The target is a SpoVG family septation protein from Candidatus Pseudoruminococcus, or possibly one domain of it.

Target sequence: MTITDIVIETEEVQNAKPQRRLAKARIVIDGSLKINDIQILKNNKRMFVEFPCPQGNSSNPYIIPLNRNIRAYIEREIIGKYLSERKWHNDMS

The site combines a strand running from Asp5 to Thr10 with a helical stretch from Tyr82 to Met92, followed by Ser93. The binder is a nanobody, numbered sequentially rather than by an antibody scheme.

Starting binder: QVQLQESGGGLVQAGGSLRLSCAASGSSLSIYIGGWYRQAPGKEREFVAAINSKGKIKYADSVKGRFTISRDNAKNTVYLQMNSLKPEDTAVYYCAVSLSKKIIRVYWGQGTQVTVSS

This is the structural model for those sequences.
Amino acid sequence: MTITDIVIETEEVQNAKPQRRLAKARIVIDGSLKINDIQILKNNKRMFVEFPCPQGNSSNPYIIPLNRNIRAYIEREIIGKYLSERKWHNDMS
Amino acid sequence: QVQLQESGGGLVQAGGSLRLSCAASGSSLSIYIGGWYRQAPGKEREFVAAINSKGKIKYADSVKGRFTISRDNAKNTVYLQMNSLKPEDTAVYYCAVSLSKKIIRVYWGQGTQVTVSS
């Protein structure tokens, strides 16, 4: 399984939230399956992702990685892309 | 799908000039940030010049006074005017663009060869 495309959309962030939403990702797996609305978040300790879920119910996502190696791969690739493209934008602006 | 069309490369004698173009198509969005990078054989890709949506411009020290970056928003195109070319400028030149402040994707051209003969 290979991620073949990642698109990042940044979000406006409100102050004073214990968990900040930084961006949304759209990914393509194996050139064949697109997943929209993956959230990129940060808390006090780390950056992480949440898969798309029903309104108000993040404990029951529509798409669930079935092993922790696949989940870690997807998270690493999305966060890595976010950081590199955001750095490029910041450096060039 | 967004595509970048690079053009204007080629072979030129030292002291000569070339103008590179990078046109973004496949989107209704204007170029937000446009820039040029270059890579000579066996070397790392290096920054050459960039222009943002507000007209702020950056140059690498090695090209200041010789190269001019500009943009044409109506054509959704970024240009690099290269004057007083030196053999050291020989490289593959790559366009890099962003089309949005919000969608932070960076698009890269496939590269155009510039060769400066002595």
């Amino acid at each position: 399984m290979t991620i073949t495309d990642i698109v990042i959309e940044t979000e406006e962030v409100q102050n004073a939230k214990p968990q900040r939403r930084l961006a949304k990702a759209r990914i393509v797996i194996d050139g064949s399956l697109k997943i929209n609305d993956i959230q990129i978040l940060k808390n006090n300790k780390r950056m992480f992702v949440e898969f798309p879920c029903p309104q108000g119910n993040s404990s029951n996502p529509y798409i669930i990685p079935l092993n922790r190696n696949i989940r870690a791969y997807i998270e690493r690739e999305i966060i890595g892309k976010y950081l590199s493209e955001r750095k490029w934008h910041n450096d060039m602006s | 799908q967004v595509q970048l069309q690079e053009s204007g490369g080629g072979l030129v004698q030292a002291g000569g000039s070339l103008r590179l173009s990078c046109a973004a198509s496949g989107s209704s969005l204007s170029i937000y940030i446009g820039g040029w990078y270059r890579q000579a054989p066996g070397k790392e890709r290096e920054f050459v010049a960039a222009i943002n949506s507000k007209g702020k411009i950056k140059y690498a020290d090695s090209v200041k006074g010789r190269f001019t970056i500009s943009r044409d928003n109506a054509k959704n195109t970024v240009y690099l005017q290269m004057n007083s070319l030196k053999p050291e400028d020989t490289a593959v030149y790559y366009c890099a663009v962003s089309l949005s402040k919000k969608i932070i994707r960076v698009y890269w051209g496939q590269g155009t060869q510039v060769t400066v003969s002595s």

Every structure and every effect on binding here comes from computation, not experiment. Edited residues are the binder's, and the residues they touch are the target's. Each design is made from and compared with the working design, the best so far.

Q: Ile33 in CDR1 packs on target Trp88 and Met92, while Val106 in CDR3 contacts Glu85 and Trp88. Are Ile33 to Asn and Val106 to Ile tolerated together?

A: No, predicted affinity falls sharply. No reliable pose emerges, so neither edit can be singled out, and the starting binder stays.

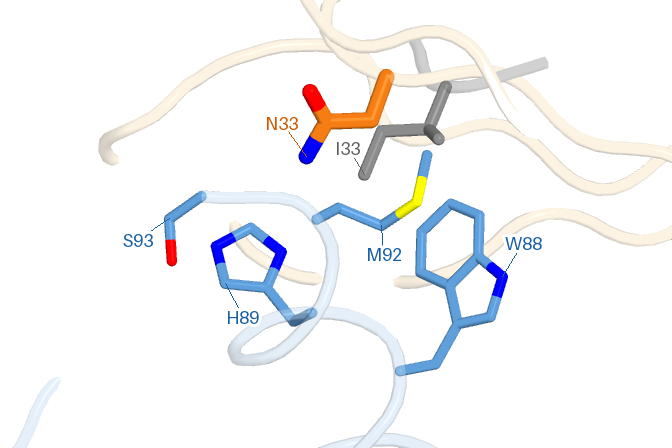
Ile33 to Asn near Trp88, His89 and Met92, with the old side chain gray, the new one orange and target residues blue. Only one of the repeated predictions is pictured each time, with dashes for its possible hydrogen bonds; the text counts only contacts that most of the models share.

Q: Gly55 in CDR2 has no steady target contact. Would you expect Gly55 to Arg to loosen the binder's hold?

A: Yes, the modelled hold loosens greatly, and the edit is dropped. The binder cannot be placed with confidence, which the contacts do not explain.

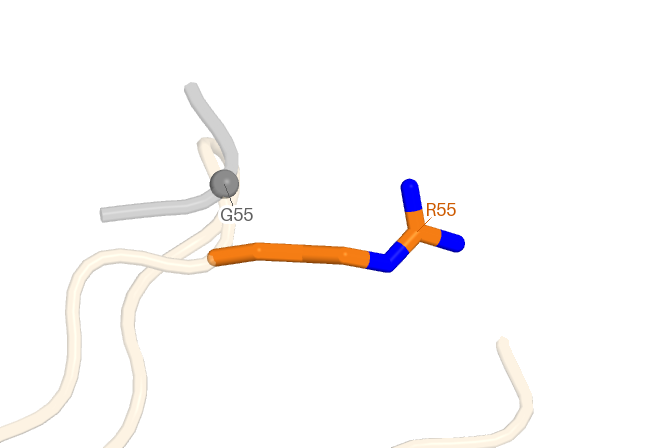
Gly55 to Arg, with no target residue close enough to draw.

Q: Asn52 in CDR2 grazes target Met92 and Ser93. Ser98 in CDR3 packs on Trp88 and His89, hydrogen-bonding to the latter. What would you expect from Asn52 to Tyr with Ser98 to Asp?

A: Expect much weaker predicted binding, with no dependable pose. Added bulk or a charge beside the target's rings could be responsible. Neither edit is kept.

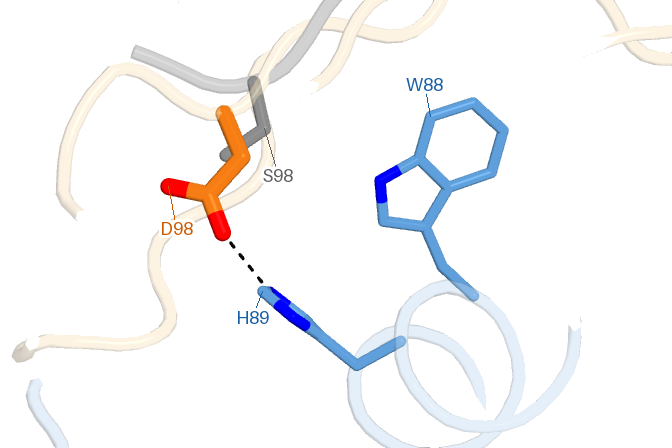
Ser98 to Asp beside target Trp88 and His89.

Q: Leu29 in CDR1 makes no steady contact. Ile104 in CDR3 pairs its backbone with target Ile8 and packs on Ile8, Thr10, Tyr82, Glu85, Arg86 and His89. Are Leu29 to Ser and Ile104 to Leu tolerated?

A: Yes, predicted affinity even improves, and this becomes the working design. Ser29 stays off the interface. Leu104 keeps the pairing and most packing, though it loses Glu85 and a backbone hydrogen bond to His89, while binder Ala50 gains Met92. Leucine may fit better between strand and helix, but the edits are not separated.

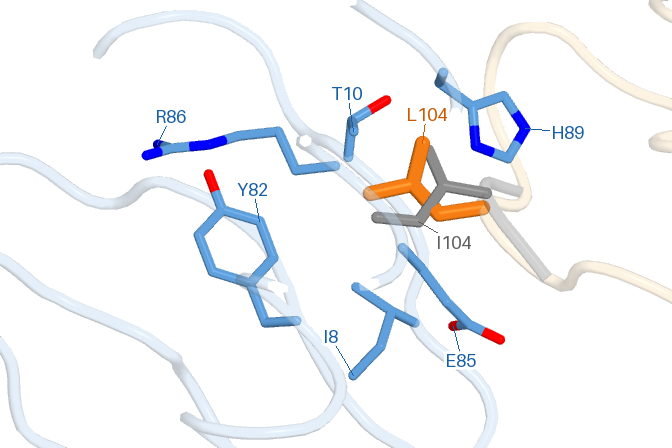
Ile104 to Leu among target Ile8, Thr10, Tyr82, Arg86 and His89.

Q: Lys56 in CDR2 hydrogen-bonds to the backbone of target Ser93, and Leu104 sits between strand and helix. Would you expect Lys56 to Tyr with Leu104 to Tyr to loosen the hold?

A: Yes, it loosens greatly in the model, leaving no trustworthy pose. Either ring might be hard to accommodate, and both are discarded.

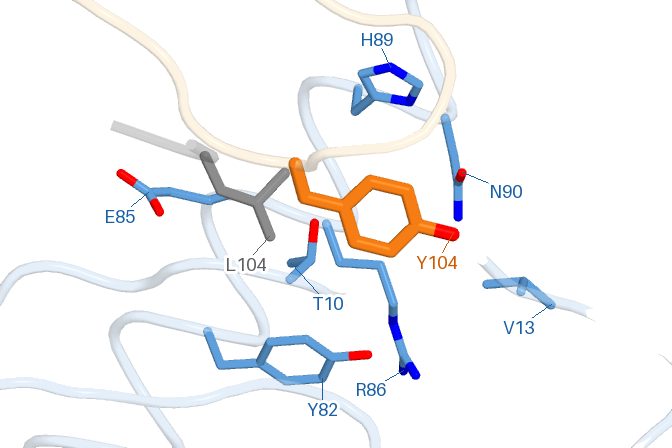
Leu104 to Tyr near target Thr10, Tyr82, Arg86 and His89.

Q: Tyr32 in CDR1 rests on target His89, and Ser98 contacts Trp88 and His89. What would you expect from Tyr32 to Trp with Ser98 to Asn?

A: Expect far weaker computed binding and no settled pose. Both edits enlarge neighbours of His89, so crowding is plausible. Neither carries forward.

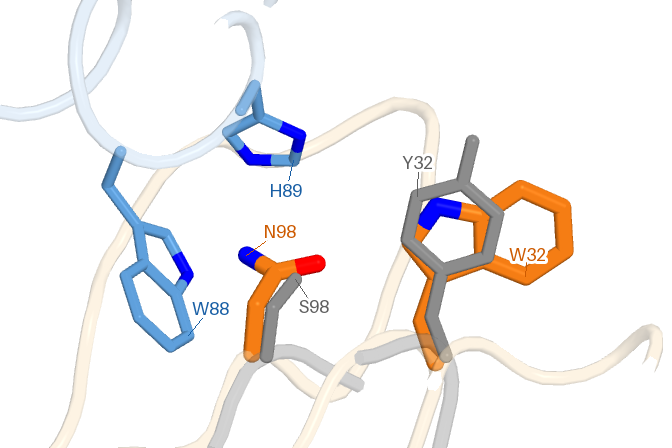
Ser98 to Asn and Tyr32 to Trp beside target Trp88 and His89.

Q: Lys56 reaches target Ser93, while Leu104 packs on Ile8, Thr10, Tyr82, Arg86 and His89. Are Lys56 to Arg and Leu104 to Ser tolerated?

A: No, much predicted affinity is lost, and the pair is dropped. The pose shifts: Arg56 bonds to the Asp91 backbone, Ser104 retains only His89, and binder Arg45 nears the like-charged target Lys81. Serine is probably too small to anchor the loop, though Arg56 may contribute.

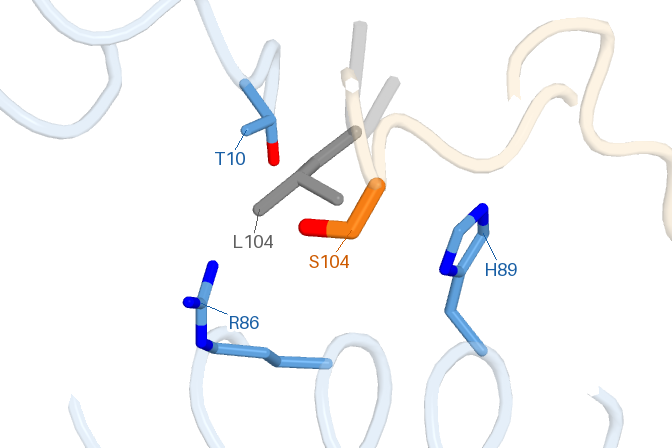
Leu104 to Ser near target Thr10, Arg86 and His89.

Q: Ser98 lies against target Trp88 and hydrogen-bonds to His89. Would you expect Ser98 to Trp alone to loosen the hold?

A: Yes, the predicted hold is far looser, so serine stays. Trp98 touches both rings but loses the hydrogen bond, and the binder shifts, breaking the bond from its Tyr37 to target Trp88. Together with the Asp and Asn designs, this suggests little room here.

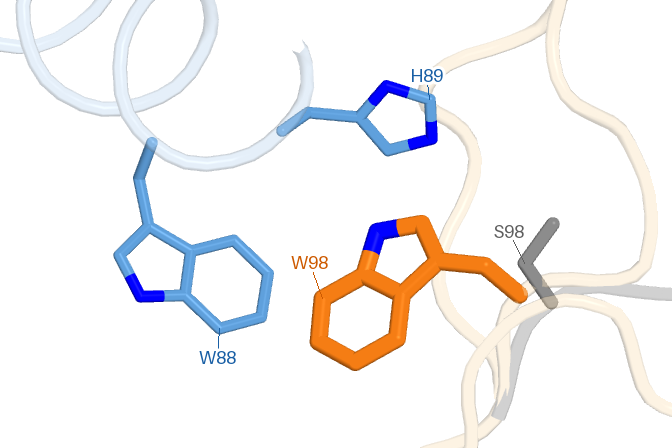
Ser98 to Trp beside target Trp88 and His89.

Q: Gly55 still has no steady target contact. What would you expect from Gly55 to Arg, now on the binder carrying Ser29 and Leu104?

A: Expect roughly unchanged predicted binding. Arg55 finds no lasting partner and is not adopted. The earlier loss with this edit may reflect the different background or uncertainty in the prediction.

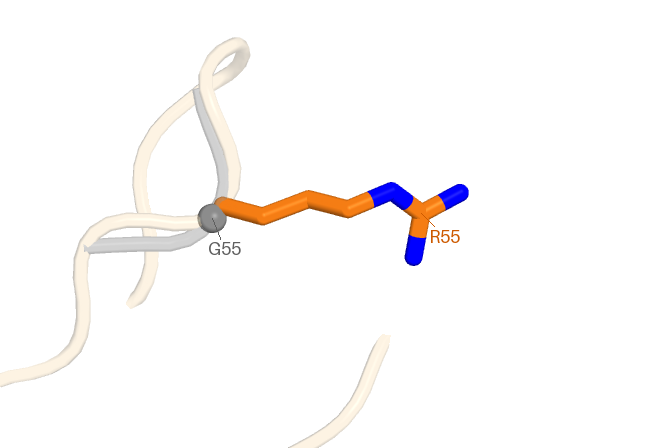
Gly55 to Arg, with no target residue within drawing range.

Q: Ala50 in CDR2 packs on target Met92. Is Ala50 to Val tolerated?

A: Yes, with computed affinity about the same. Val50 still meets Met92, while binder Lys56 loses its bond to Ser93. The flexible methionine apparently accommodates a slightly larger hydrophobic neighbour without rewarding it, so alanine stays.

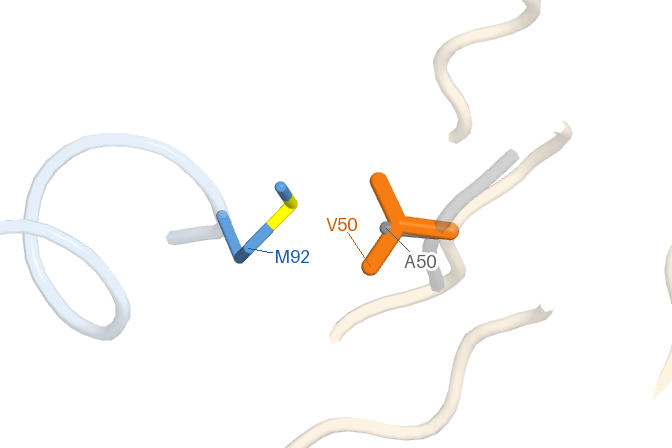
Ala50 to Val beside target Met92.

Q: Ile103 in CDR3 packs on target Glu9, and Leu104 pairs with Ile8. Would you expect Ile103 to Thr with Leu104 to Ile to loosen the hold?

A: Yes, the modelled hold loosens, and neither edit is kept. In a shifted pose, Thr103 only brushes Thr10 and His89, and Ile104 pairs with Thr10 instead of Ile8. The loop seems to slip along the strand. Since Ile104 pairs with Ile8 in the starting binder, Thr103 is a plausible cause.

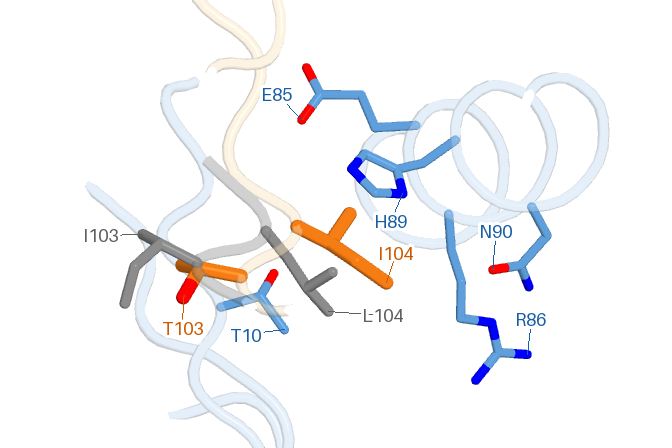
Leu104 to Ile and Ile103 to Thr near target Thr10, Arg86 and His89.

Q: Asn52 lightly touches target Met92 and Ser93, and Leu104 nestles against Ile8, Tyr82 and Arg86. What would you expect from Asn52 to Gln with Leu104 to Lys?

A: Expect much weaker predicted binding, without a credible pose. Burying a positive charge beside Arg86 is probably costly, although Gln52 cannot be excluded. Both are dropped.

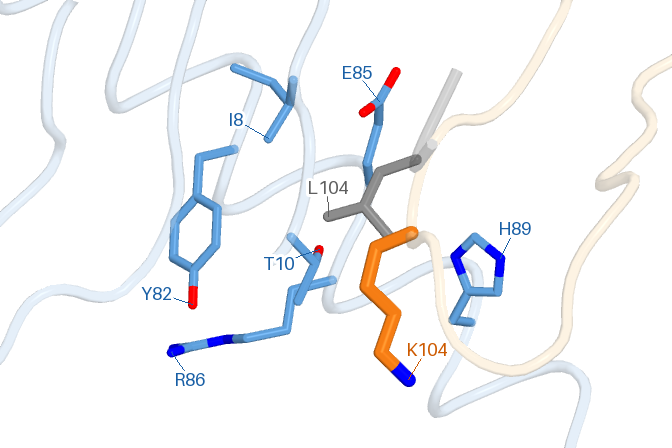
Leu104 to Lys among target Ile8, Tyr82, Arg86 and His89.

Q: Val97 in CDR3 grazes target Trp88, and Leu104 fills the pocket by Ile8 and Tyr82. Are Val97 to Leu and Leu104 to Gln tolerated?

A: No, predicted affinity drops steeply, and the pose is undetermined. A polar amide may suit this pocket poorly, but Leu97 could also matter. The working design stands.

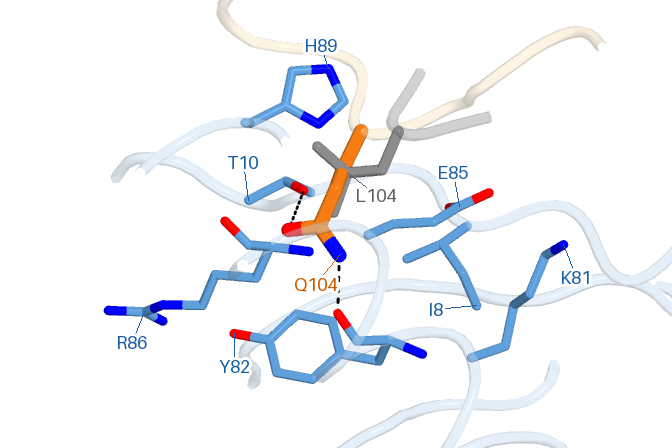
Leu104 to Gln among target Ile8, Tyr82, Arg86 and His89.

Q: Ala50 touches target Met92, and Leu104 contacts both strand and helix. Would you expect Ala50 to Phe with Leu104 to Tyr to loosen the hold?

A: Yes, the computed hold is much looser, so both are discarded. Phe50 keeps Met92, and Tyr104 keeps leucine's contacts and adds Glu85, while binder Lys58 loses its bond to Asp91. These contacts hardly explain so large a loss, though the rings may fit with strain.

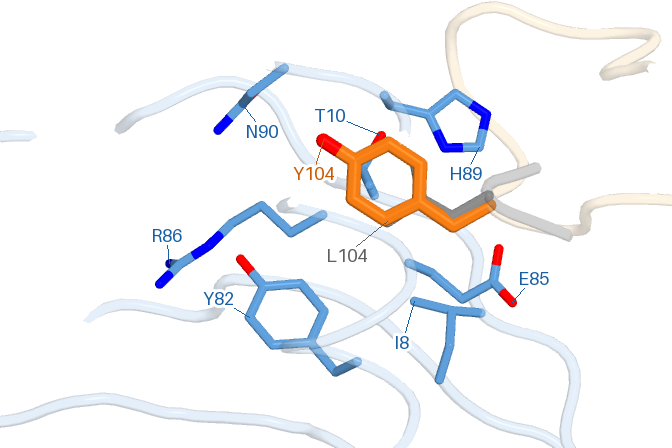
Leu104 to Tyr among target Ile8, Tyr82, Glu85 and His89.

Q: Val106 packs on target Glu85 and Trp88, and its backbone hydrogen-bonds to Glu85. What would you expect from Val106 to Ile alone?

A: Expect stronger predicted binding, and Ile106 joins the working design. It packs on the same two residues, although the hydrogen bond disappears. Its extra carbon probably covers this face of the helix more fully.

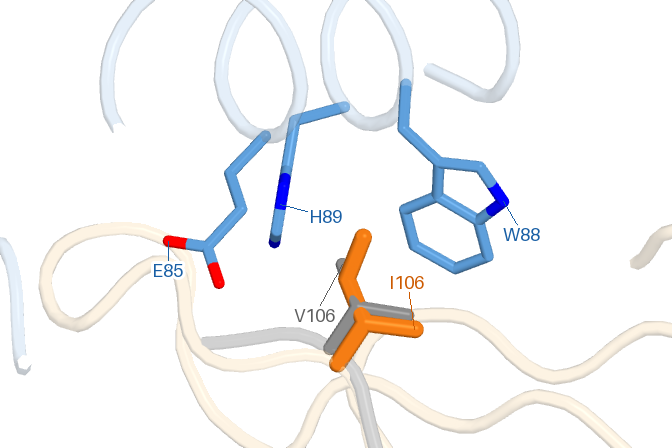
Val106 to Ile near target Glu85, Trp88 and His89.

Q: Ile33 now packs on target Trp88, His89 and Met92, while nearby Gly35 makes no steady contact. Are Ile33 to Asn and Gly35 to Ala tolerated?

A: Yes, predicted affinity even rises, and both carry forward. Asn33 keeps Trp88 and Met92, which Ala35 just brushes. Binder Asn52 gains packing and a backbone bond with Met92, while binder Tyr32 and Phe47 lose His89 and Met92 respectively. The helix end may settle better, but neither edit is isolated. Asn33 and Ile106 also appear together in the first design, so their effect seems to depend on the surrounding sequence.

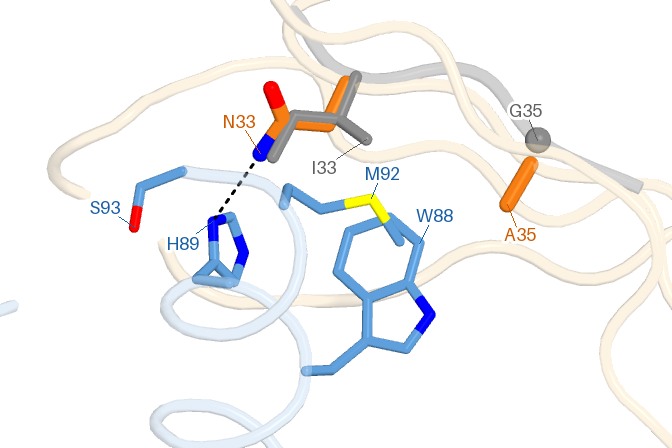
Ile33 to Asn and Gly35 to Ala near target Trp88, His89 and Met92.

Q: Lys58 in CDR2 hydrogen-bonds to the backbones of target Asp91 and Ser93. Would you expect Lys58 to Gly to loosen the hold?

A: No, the modelled hold is about the same, and lysine stays. Gly58 loses both bonds, while binder Arg105 gains one to the Ile6 backbone. Bonds at the rim compete with water, so they may be worth little.

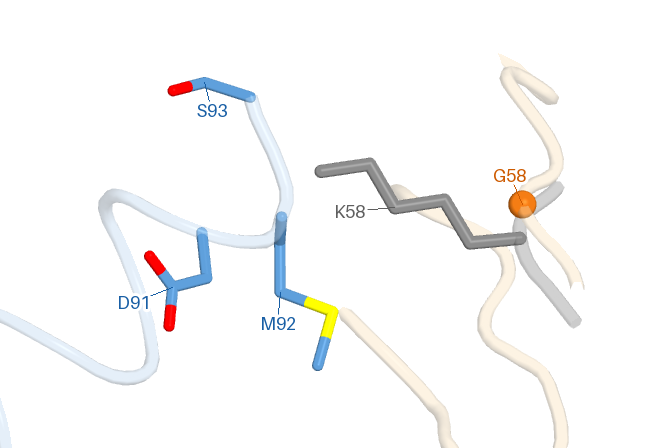
Lys58 to Gly near target Asp91, Met92 and Ser93.

Q: Leu104 pairs with target Ile8 and now packs on Ile8, Thr10, Tyr82, Glu85, Arg86 and His89. What would you expect from Leu104 to Asn alone?

A: Expect far weaker predicted binding, with no convincing pose, so leucine stays. Asparagine is similar in shape but polar, which suggests that this pocket needs a hydrophobic occupant.

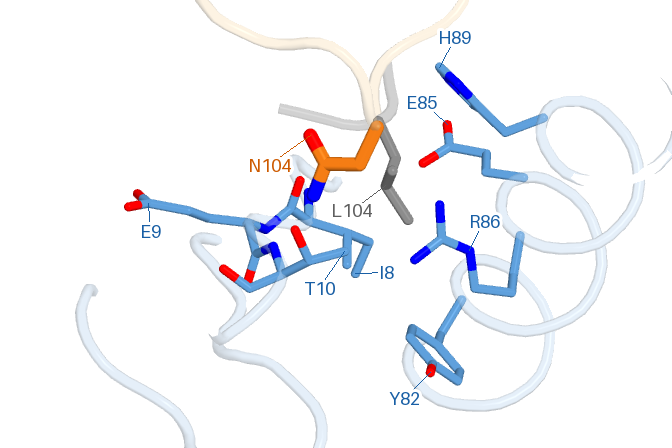
Leu104 to Asn among target Ile8, Thr10, Tyr82, Arg86 and His89.

The best design carries Leu29 to Ser, Ile33 to Asn, Gly35 to Ala, Ile104 to Leu and Val106 to Ile. Its modelled interface is confident, and its predicted binding is far stronger than at the start.

Final binder: QVQLQESGGGLVQAGGSLRLSCAASGSSSSIYNGAWYRQAPGKEREFVAAINSKGKIKYADSVKGRFTISRDNAKNTVYLQMNSLKPEDTAVYYCAVSLSKKILRIYWGQGTQVTVSS

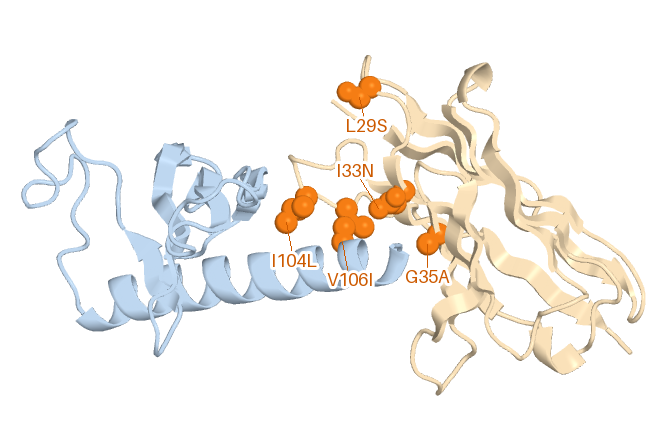
The final complex, with the target pale blue, the binder pale orange and the changed side chains as orange spheres.

The predictions favor a CDR3 that runs along the target strand. Binder Lys102 and Arg105 form salt bridges with target Glu9 and Asp5, Ile103 packs on Glu9, and the backbones of binder 102 and 104 pair with Thr10 and Ile8. Leu104 anchors the loop between strand and helix, and Ile106 covers target Glu85 and Trp88.

Around target Trp88 and Met92, they favor compact binder residues: Ser98, Asn33 together with Ala35, Ala or Val at 50, and Asn52, with Tyr37 hydrogen-bonding to Trp88. Binder Lys58 appears dispensable. Avoid enlarging binder position 98, and avoid polar, charged or aromatic residues at 104, remembering that only Trp98 and Asn104 are tested there without a second edit.